A phenylalanine on a helix of the target, a TrmB family transcriptional regulator from Archaeoglobi, offers its ring to a cluster of small nanobody side chains. All structures and outcomes described here come from computation, and none from experiment.

The target sequence is: MMSIKQMAKTMDCKSFLQCFFGLNSEDVRVYEALSMGFERIEDISKFVGKKENSVYKSLQKLMISGLAYREKKVIEGGGYYFVYKPTPKSEIAREIENVLNELCEKVKSLMRDFLDSGPRLQGLRNLQ

The starting nanobody, numbered sequentially along its chain, is: QVQLVETGGGLVQAGGSLRLSCAASGNISSINSMGWFRQAPGKQRELVAAISSEGNIVYADSVKGRFTISRDNTKGSVYLQMNSLKPEDTAVYYCAAVVYSESDLLRRYWGRGTQVTVSS

Computed backbone of the complex, before any changes:
């Protein structure tokens, strides 16, 4: 388990996004399929060589992470199916920035609480 | 950091055959998967065939049984053997490669395309 200070100095993941989003190799292969242009779960399954249920789990993880999204397509005569697409890179960058900003603000709040809960030297400051 | 160049297009009569080749240059060791797309006038670019990094192959339904994709990983080359060609196969064919990049997770590169024209 690395400290944040160590991570800032030594980040050496092969892909920052893989590390940042906690993706395993199977998830990356599903993302590879989306990157090639496959949109349907059955085609993705064939391309990655994994069962559809396993691919679905990876797609759900990618969507929760903001790396993929889905669109509903209505079928002539009724019914529907989903197509899966990779999130545009500019949108991914914005999401990463938002998460980092939220984390930063939370850390700042915790640091303010930490400083307020410690011993105070107000007597010295008030001699002025 | 990867360039793709297609060759082998041309004019052929219906029922004929063509073999497309795509040569990659640059950082070919970073190529994960390769494939072929095509775009007919007035239509969106569509997938024709692809080979994954693990060697799994997918074909579009419209070309299954007629087209064969193959790959030479050591040269970074991908090939498309097109048999029993139909006028509907007339399009510009593009080579594509999905490349690992530490700054971009995975990125798709395109070739310049090669024209395939199938006359009736």
């Amino acid at each position: 388990m690395m400290s944040i200070k160590q991570m800032a100095k030594t980040m050496d993941c092969k892909s920052f996004l893989q590390c940042f989003f906690g993706l395993n190799s199977e998830d990356v292969r599903v993302y590879e399929a989306l990157s090639m242009g496959f949109e349907r779960i059955e085609d993705i399954s064939k391309f990655v060589g994994k069962k559809e249920n396993s691919v679905y789990k990876s797609l759900q993880k990618l969507m929760i992470s903001g790396l993929a999204y889905r669109e509903k397509k209505v079928i002539e005569g009724g019914g529907y199916y989903f197509v899966y697409k990779p999130t545009p890179k500019s949108e991914i960058a914005r999401e990463i920035e938002n998460v980092l900003n939220e984390l930063c603000e939370k850390v700042k709040s915790l640091m303010r609480d930490f400083l307020d809960s410690g011993p105070r030297l107000q007597g010295l400051r008030n001699l002025q | 950091q990867v360039q793709l160049v297609e060759t082998g297009g041309g004019l052929v009569q219906a029922g004929g055959s063509l073999r497309l080749s795509c040569a990659a240059s640059g950082n070919i060791s970073s190529i994960n998967s390769m494939g072929w797309f095509r775009q007919a006038p007035g239509k969106q670019r569509e997938l024709v065939a692809a080979i994954s990094s693990e060697g799994n192959i997918v074909y579009a339904d419209s070309v299954k049984g007629r087209f064969t994709i193959s790959r030479d990983n050591t040269k970074g080359s991908v090939y498309l053997q097109m048999n029993s060609l139909k006028p509907e196969d007339t399009a510009v064919y593009y080579c594509a490669a999905v490349v690992y990049s530490e700054s971009d997770l995975l990125r798709r590169y395109w070739g310049r395309g090669t024209q395939v024209t199938v006359s009736s």

That ring is target F47. The binder meets it with CDR1 and CDR2, while CDR3 lies against target Y31, E32, S35 and M36. Each variant is compared with its parent, the best design so far, and every substitution is in the binder.

How do S33→F in CDR1 and L105→W in CDR3 change binding? They are predicted to erode it severely, leaving no reliable pose. S33 hydrogen-bonds to target E32 and touches F47, while L105 rests on target L17 and Y31. Phenylalanine cannot make that bond, and either new ring may crowd its site.

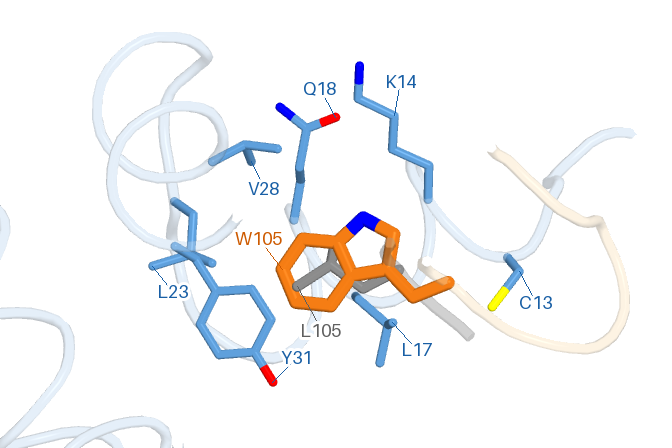
L105→W near target L17, Q18 and Y31, with the old side chain gray, the new one orange and target residues blue. The close-ups each come from a single predicted structure, whose polar contacts are dashed; only those that persist from model to model count as bonds in the text.

Does the variant with S52→T in CDR2 and L106→Y in CDR3 gain or lose affinity? It loses a great deal in the prediction, and its placement is uncertain. In the parent, S52 bonds to the backbone of target F47, and L106 lies on target Y31, E32 and S35. Both substitutions add bulk, and this pair alone cannot show which matters.

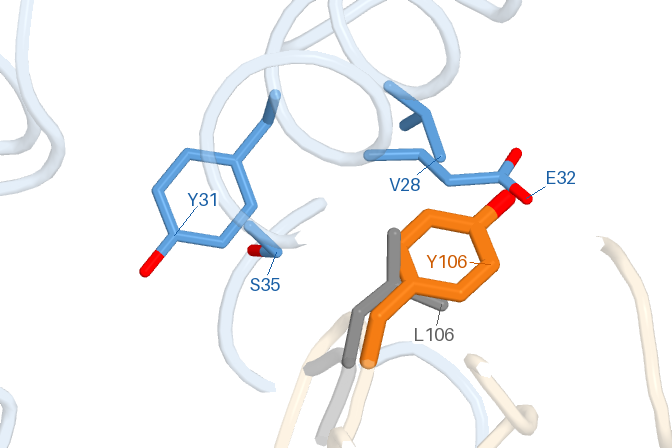
L106→Y beside target V28, Y31, E32 and S35.

Is it true that V98→I with L106→Y, both in CDR3, binds more poorly? No, it is predicted to bind more strongly and becomes the parent. I98 keeps target S35 and M36 and reaches E32. Y106 trades target S35 for V28, and its backbone bonds to target K89. The wider coverage may outweigh binder R108 no longer resting on target M36. Since tyrosine is tolerated here, S52→T is the likelier cause of the previous loss.

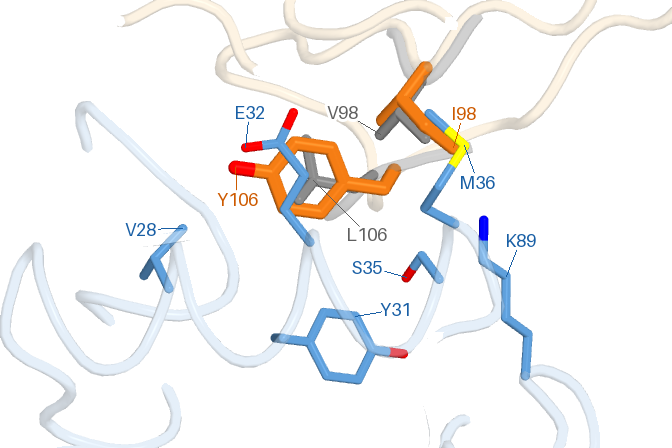
L106→Y and V98→I among target V28, Y31, E32, M36 and K89.

Does the V58→Y variant, altered in CDR2, hold the target more tightly? Seemingly yes, by the prediction, and it is carried forward. Valine touches target F38, K46 and F47, whereas tyrosine exchanges F47 for D43. A ring with a polar tip plausibly suits this mix of aromatic and charged neighbours. Elsewhere, binder R108 settles back onto target M36, and binder N56 stops leaning on target F47.

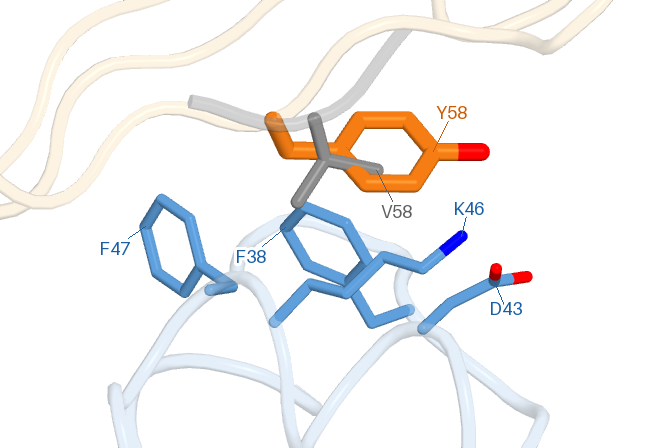
V58→Y with target F38, D43, K46 and F47.

Is the CDR2 variant with S52→A and I57→V going to bind worse? No, about equally in the model, so the parent stays. Here S52 simply rests against target F47, as does alanine, and both residues at 57 only graze target K46. Small size may matter more at 52 than the hydroxyl.

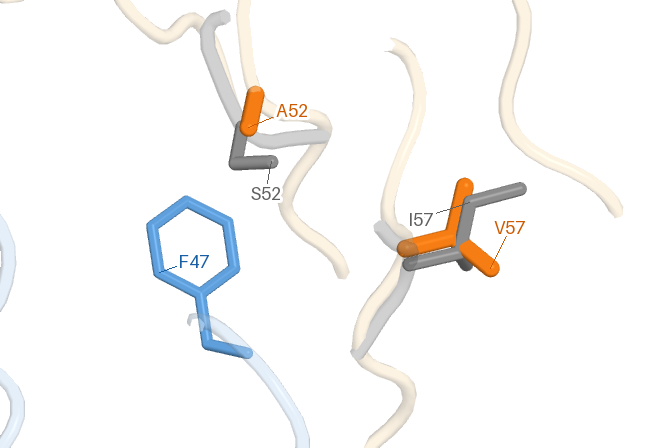
S52→A and I57→V near target F47.

What do I98→V and Y106→G in CDR3 do to binding? They boost predicted binding, giving a new parent. V98 retains target S35 and M36 but gives up E32. G106 sheds the tyrosine's broad contact, from target L17 to S35, yet keeps the backbone bond to K89. Meanwhile binder S33 rests against target E32, binder S53 bonds to it, and binder Y100 bonds to target Q18. Less bulk and a more flexible backbone may let the loops settle, though neither substitution can take sole credit.

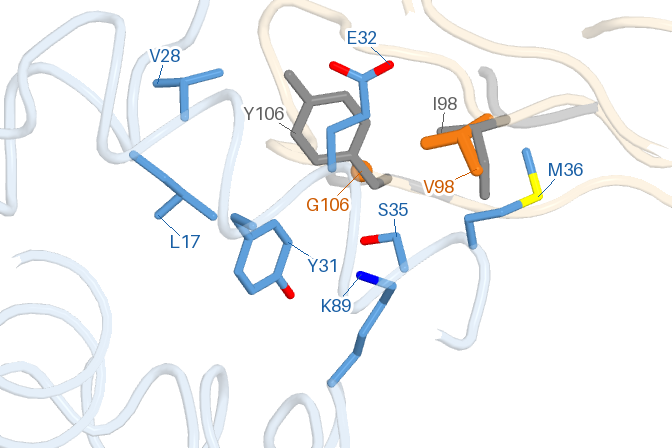
Y106→G and I98→V with target V28, Y31, E32, S35 and K89.

Is affinity gained or lost with V98→K and Y100→S in CDR3? Predicted affinity falls sharply, with no dependable pose. Lysine puts a charge where V98 meets target S35 and M36. Serine removes the ring that covers target K14, S15 and V28 and bonds to Q18. Either could explain the loss.

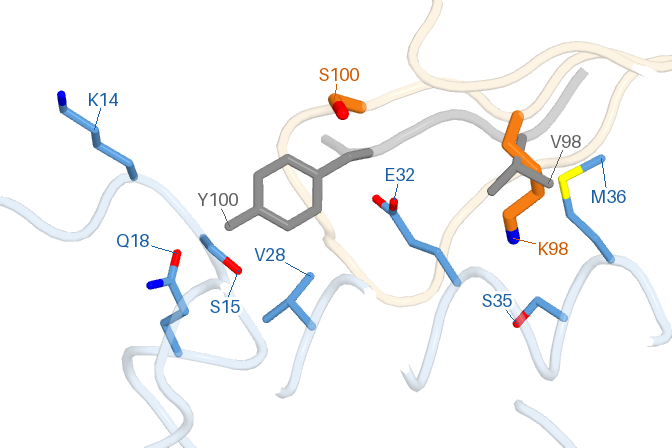
V98→K and Y100→S near target K14, Q18, V28 and M36.

Would a colleague be right that A50→I in CDR2 with G106→Q in CDR3 binds more poorly? Yes, far more poorly in the prediction, which finds no convincing pose. A50 sits against target F38 and F47, where isoleucine may not fit. Glutamine could also disturb the backbone with which G106 reaches target K89.

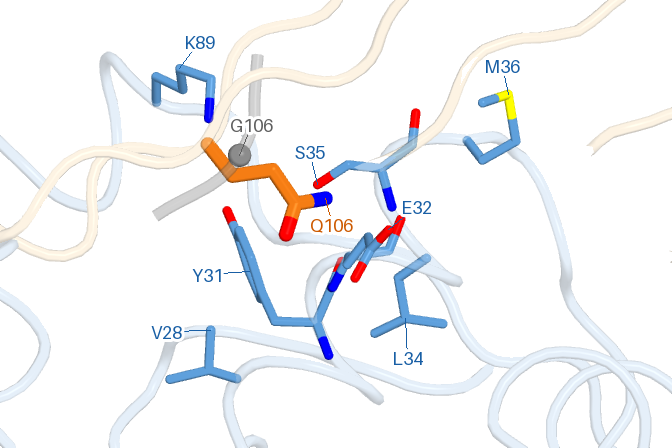
G106→Q laid onto the parent's pose, near target Y31, E32, S35 and K89.

Does E54→V in CDR2 tighten the grip? Seemingly not, as the modelled grip stays similar and the parent is kept. E54 forms a salt bridge with target R29, while valine only brushes target R29, F47 and V48. Nearby contacts shift, with binder N56 losing its bond to target V48 but leaning on F47. The salt bridge appears dispensable, perhaps because water competes for it.

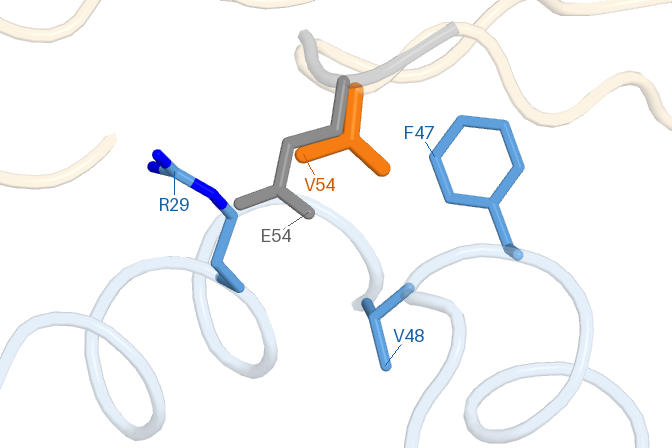
E54→V beside target R29, F47 and V48.

Will S33→R in CDR1 with S101→D in CDR3 bind worse? Yes, much worse in the model, and no pose is trustworthy. Arginine might seem a natural partner for target E32, but it is probably too long for the place S33 occupies between target E32 and F47. Aspartate adds a charge where the S101 backbone bonds to target S15, and may share the blame.

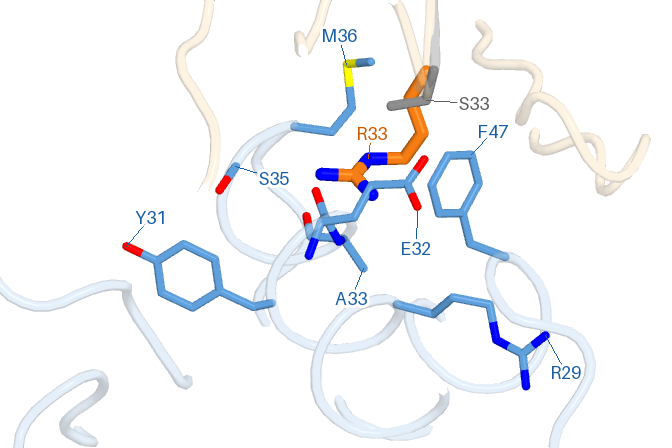
S33→R laid onto the parent's pose, among target R29, E32, M36 and F47.

How does R108→M in CDR3 affect binding? It erodes predicted binding. Methionine still lies against target M36 but cannot donate arginine's hydrogen bond to that residue's backbone. Contacts also shift farther away: binder S53 loses its bond to target E32, although binder N32 gains one. The arginine's polar tip probably helps position the binder.

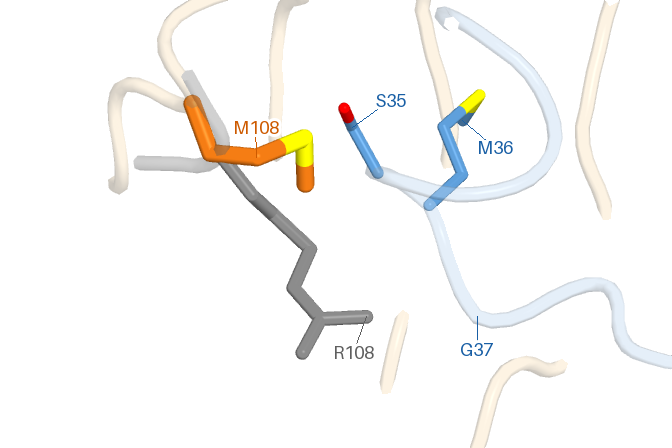
R108→M next to target S35, M36 and G37.

Does the variant with Y58→I in CDR2 and A96→R in CDR3 gain or lose affinity? It loses heavily by prediction, with no settled pose. Isoleucine replaces the ring that lies on target F38, though the similar valine served in earlier parents. That casts more suspicion on arginine, which brings bulk and charge where A96 just skims target M36.

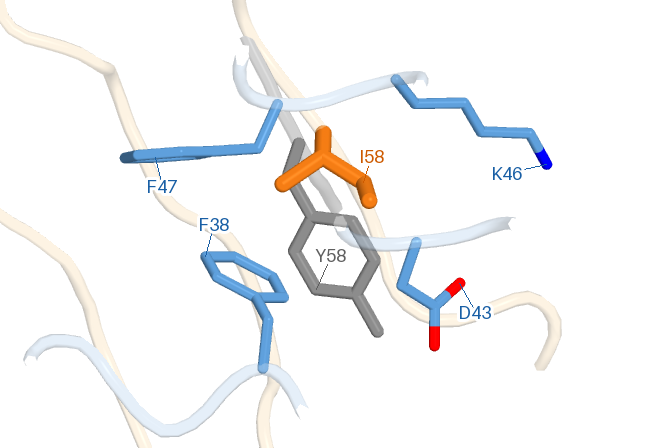
Y58→I near target F38, D43, K46 and F47.

Is it true that G35→D in CDR1 with I51→L in CDR2 weakens binding? Yes, the predicted weakening is large and the pose unresolved. Binder G35 hardly meets target M36, and I51 hardly meets target F47, so lost contacts explain little. Aspartate may bury a charge beside the methionine, or either substitution may upset the nanobody's own packing.

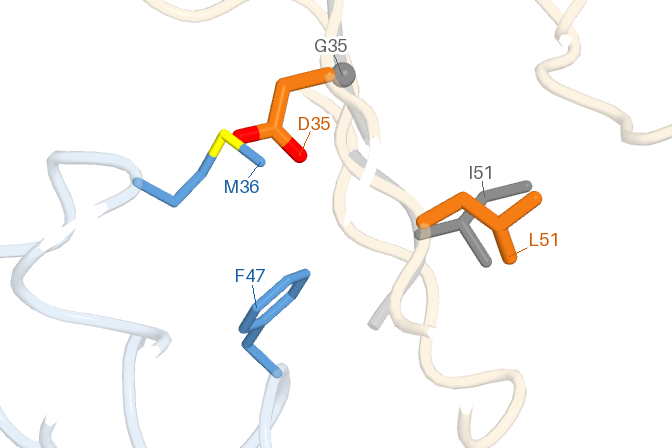
G35→D and I51→L laid onto the parent's pose, near target M36 and F47.

Does the CDR2 variant with A50→P and Y58→N hold on more tightly? Seemingly not, since its predicted grip loosens greatly and no pose is credible. Both parent residues touch target F38, and A50 also touches target F47. Proline may distort the strand, while asparagine offers an aromatic neighbour little nonpolar surface.

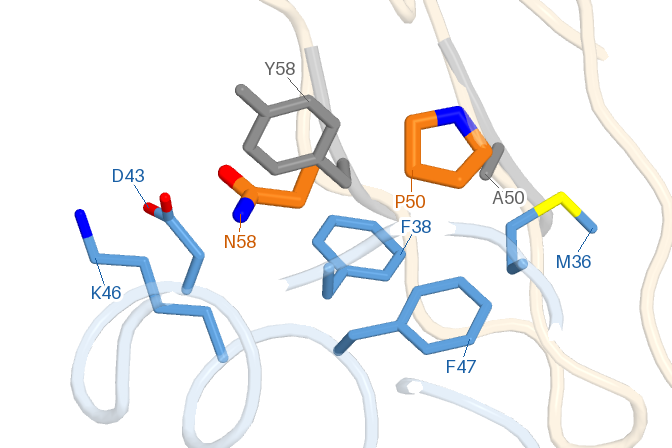
Y58→N and A50→P laid onto the parent's pose, near target F38, K46 and F47.

Is the G106→S variant, altered in CDR3, going to bind worse? Yes, far worse in the prediction. Serine bonds to target S35, but the backbone bond to target K89 disappears, as do the bonds from binder S33 and S53 to target E32. Size alone is no explanation, because earlier parents carry leucine or tyrosine here. The new bond may instead draw the loop into a less favorable position.

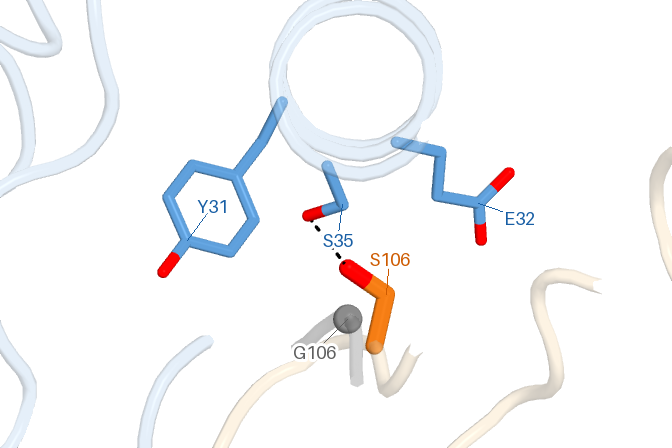
G106→S beside target Y31, E32 and S35.

What happens to binding with N56→I in CDR2 and S101→R in CDR3? It is predicted to drop steeply, leaving the placement in doubt. N56 hydrogen-bonds to the backbone of target F47 and V48, which an isoleucine side chain cannot do. Arginine may also disturb the backbone bond from S101 to target S15, so the cause stays open.

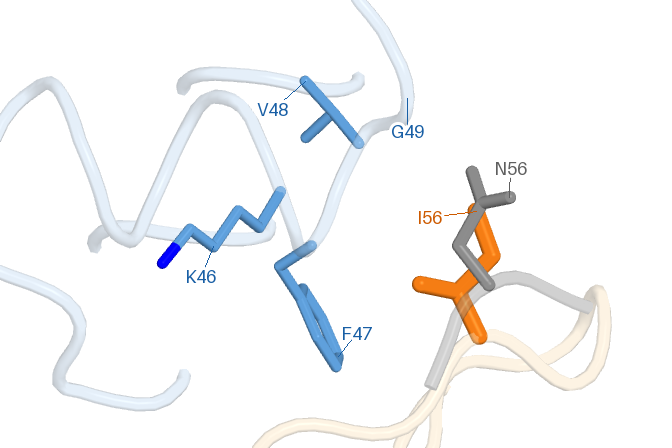
N56→I near target K46, F47, V48 and G49.

Does S33→Q in CDR1 gain or lose affinity? It loses much of its predicted affinity, and no reliable pose emerges. Glutamine can form hydrogen bonds, but it is longer than the serine that fits against target E32 and F47. This lone substitution suggests a tight space, consistent with the phenylalanine and arginine variants.

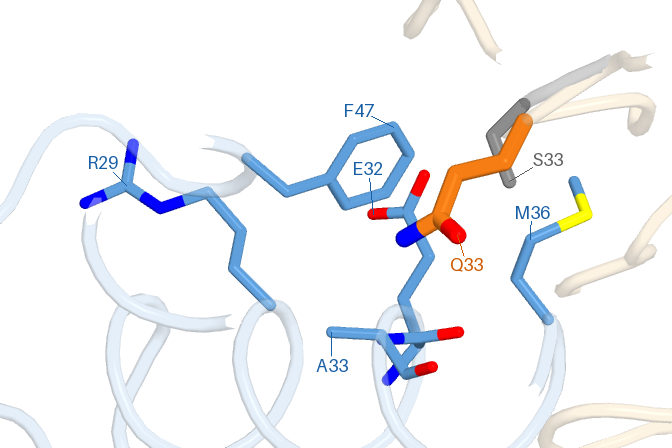
S33→Q laid onto the parent's pose, among target R29, E32, M36 and F47.

The best design overall is the parent reached with I98→V and Y106→G, which differs from the start only by V58→Y and L106→G. It is predicted to bind far better than the start, with moderate confidence in the modelled interface.

Its sequence is: QVQLVETGGGLVQAGGSLRLSCAASGNISSINSMGWFRQAPGKQRELVAAISSEGNIYYADSVKGRFTISRDNTKGSVYLQMNSLKPEDTAVYYCAAVVYSESDLGRRYWGRGTQVTVSS

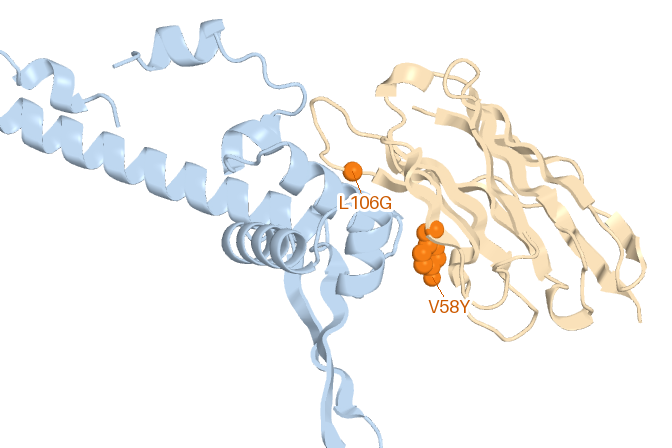
The final complex, with the target pale blue, the binder pale orange and side chains that differ from the start as orange spheres.

For this target, the predictions favor small binder residues around target E32 and F47: serine at 33, alanine at 50, and serine or perhaps alanine at 52. Binder S53 and N56 supply hydrogen bonds to target E32 and the F47–V48 backbone, and tyrosine at 58 is preferred over valine against target F38. The acid at 54 appears optional.

In CDR3, the favored design has a compact hydrophobic residue at 98 against target M36, Y100 reaching target Q18, and L105 on target L17 and Y31. Glycine at 106 bonds through its backbone to target K89, and arginine at 108 bonds to the backbone of target M36.

The predictions most directly discourage a longer side chain at 33, serine at 106 and methionine at 108. New charges at 35, 96, 98 or 101, and isoleucine or proline at 50, also look risky, though each is seen only alongside another substitution.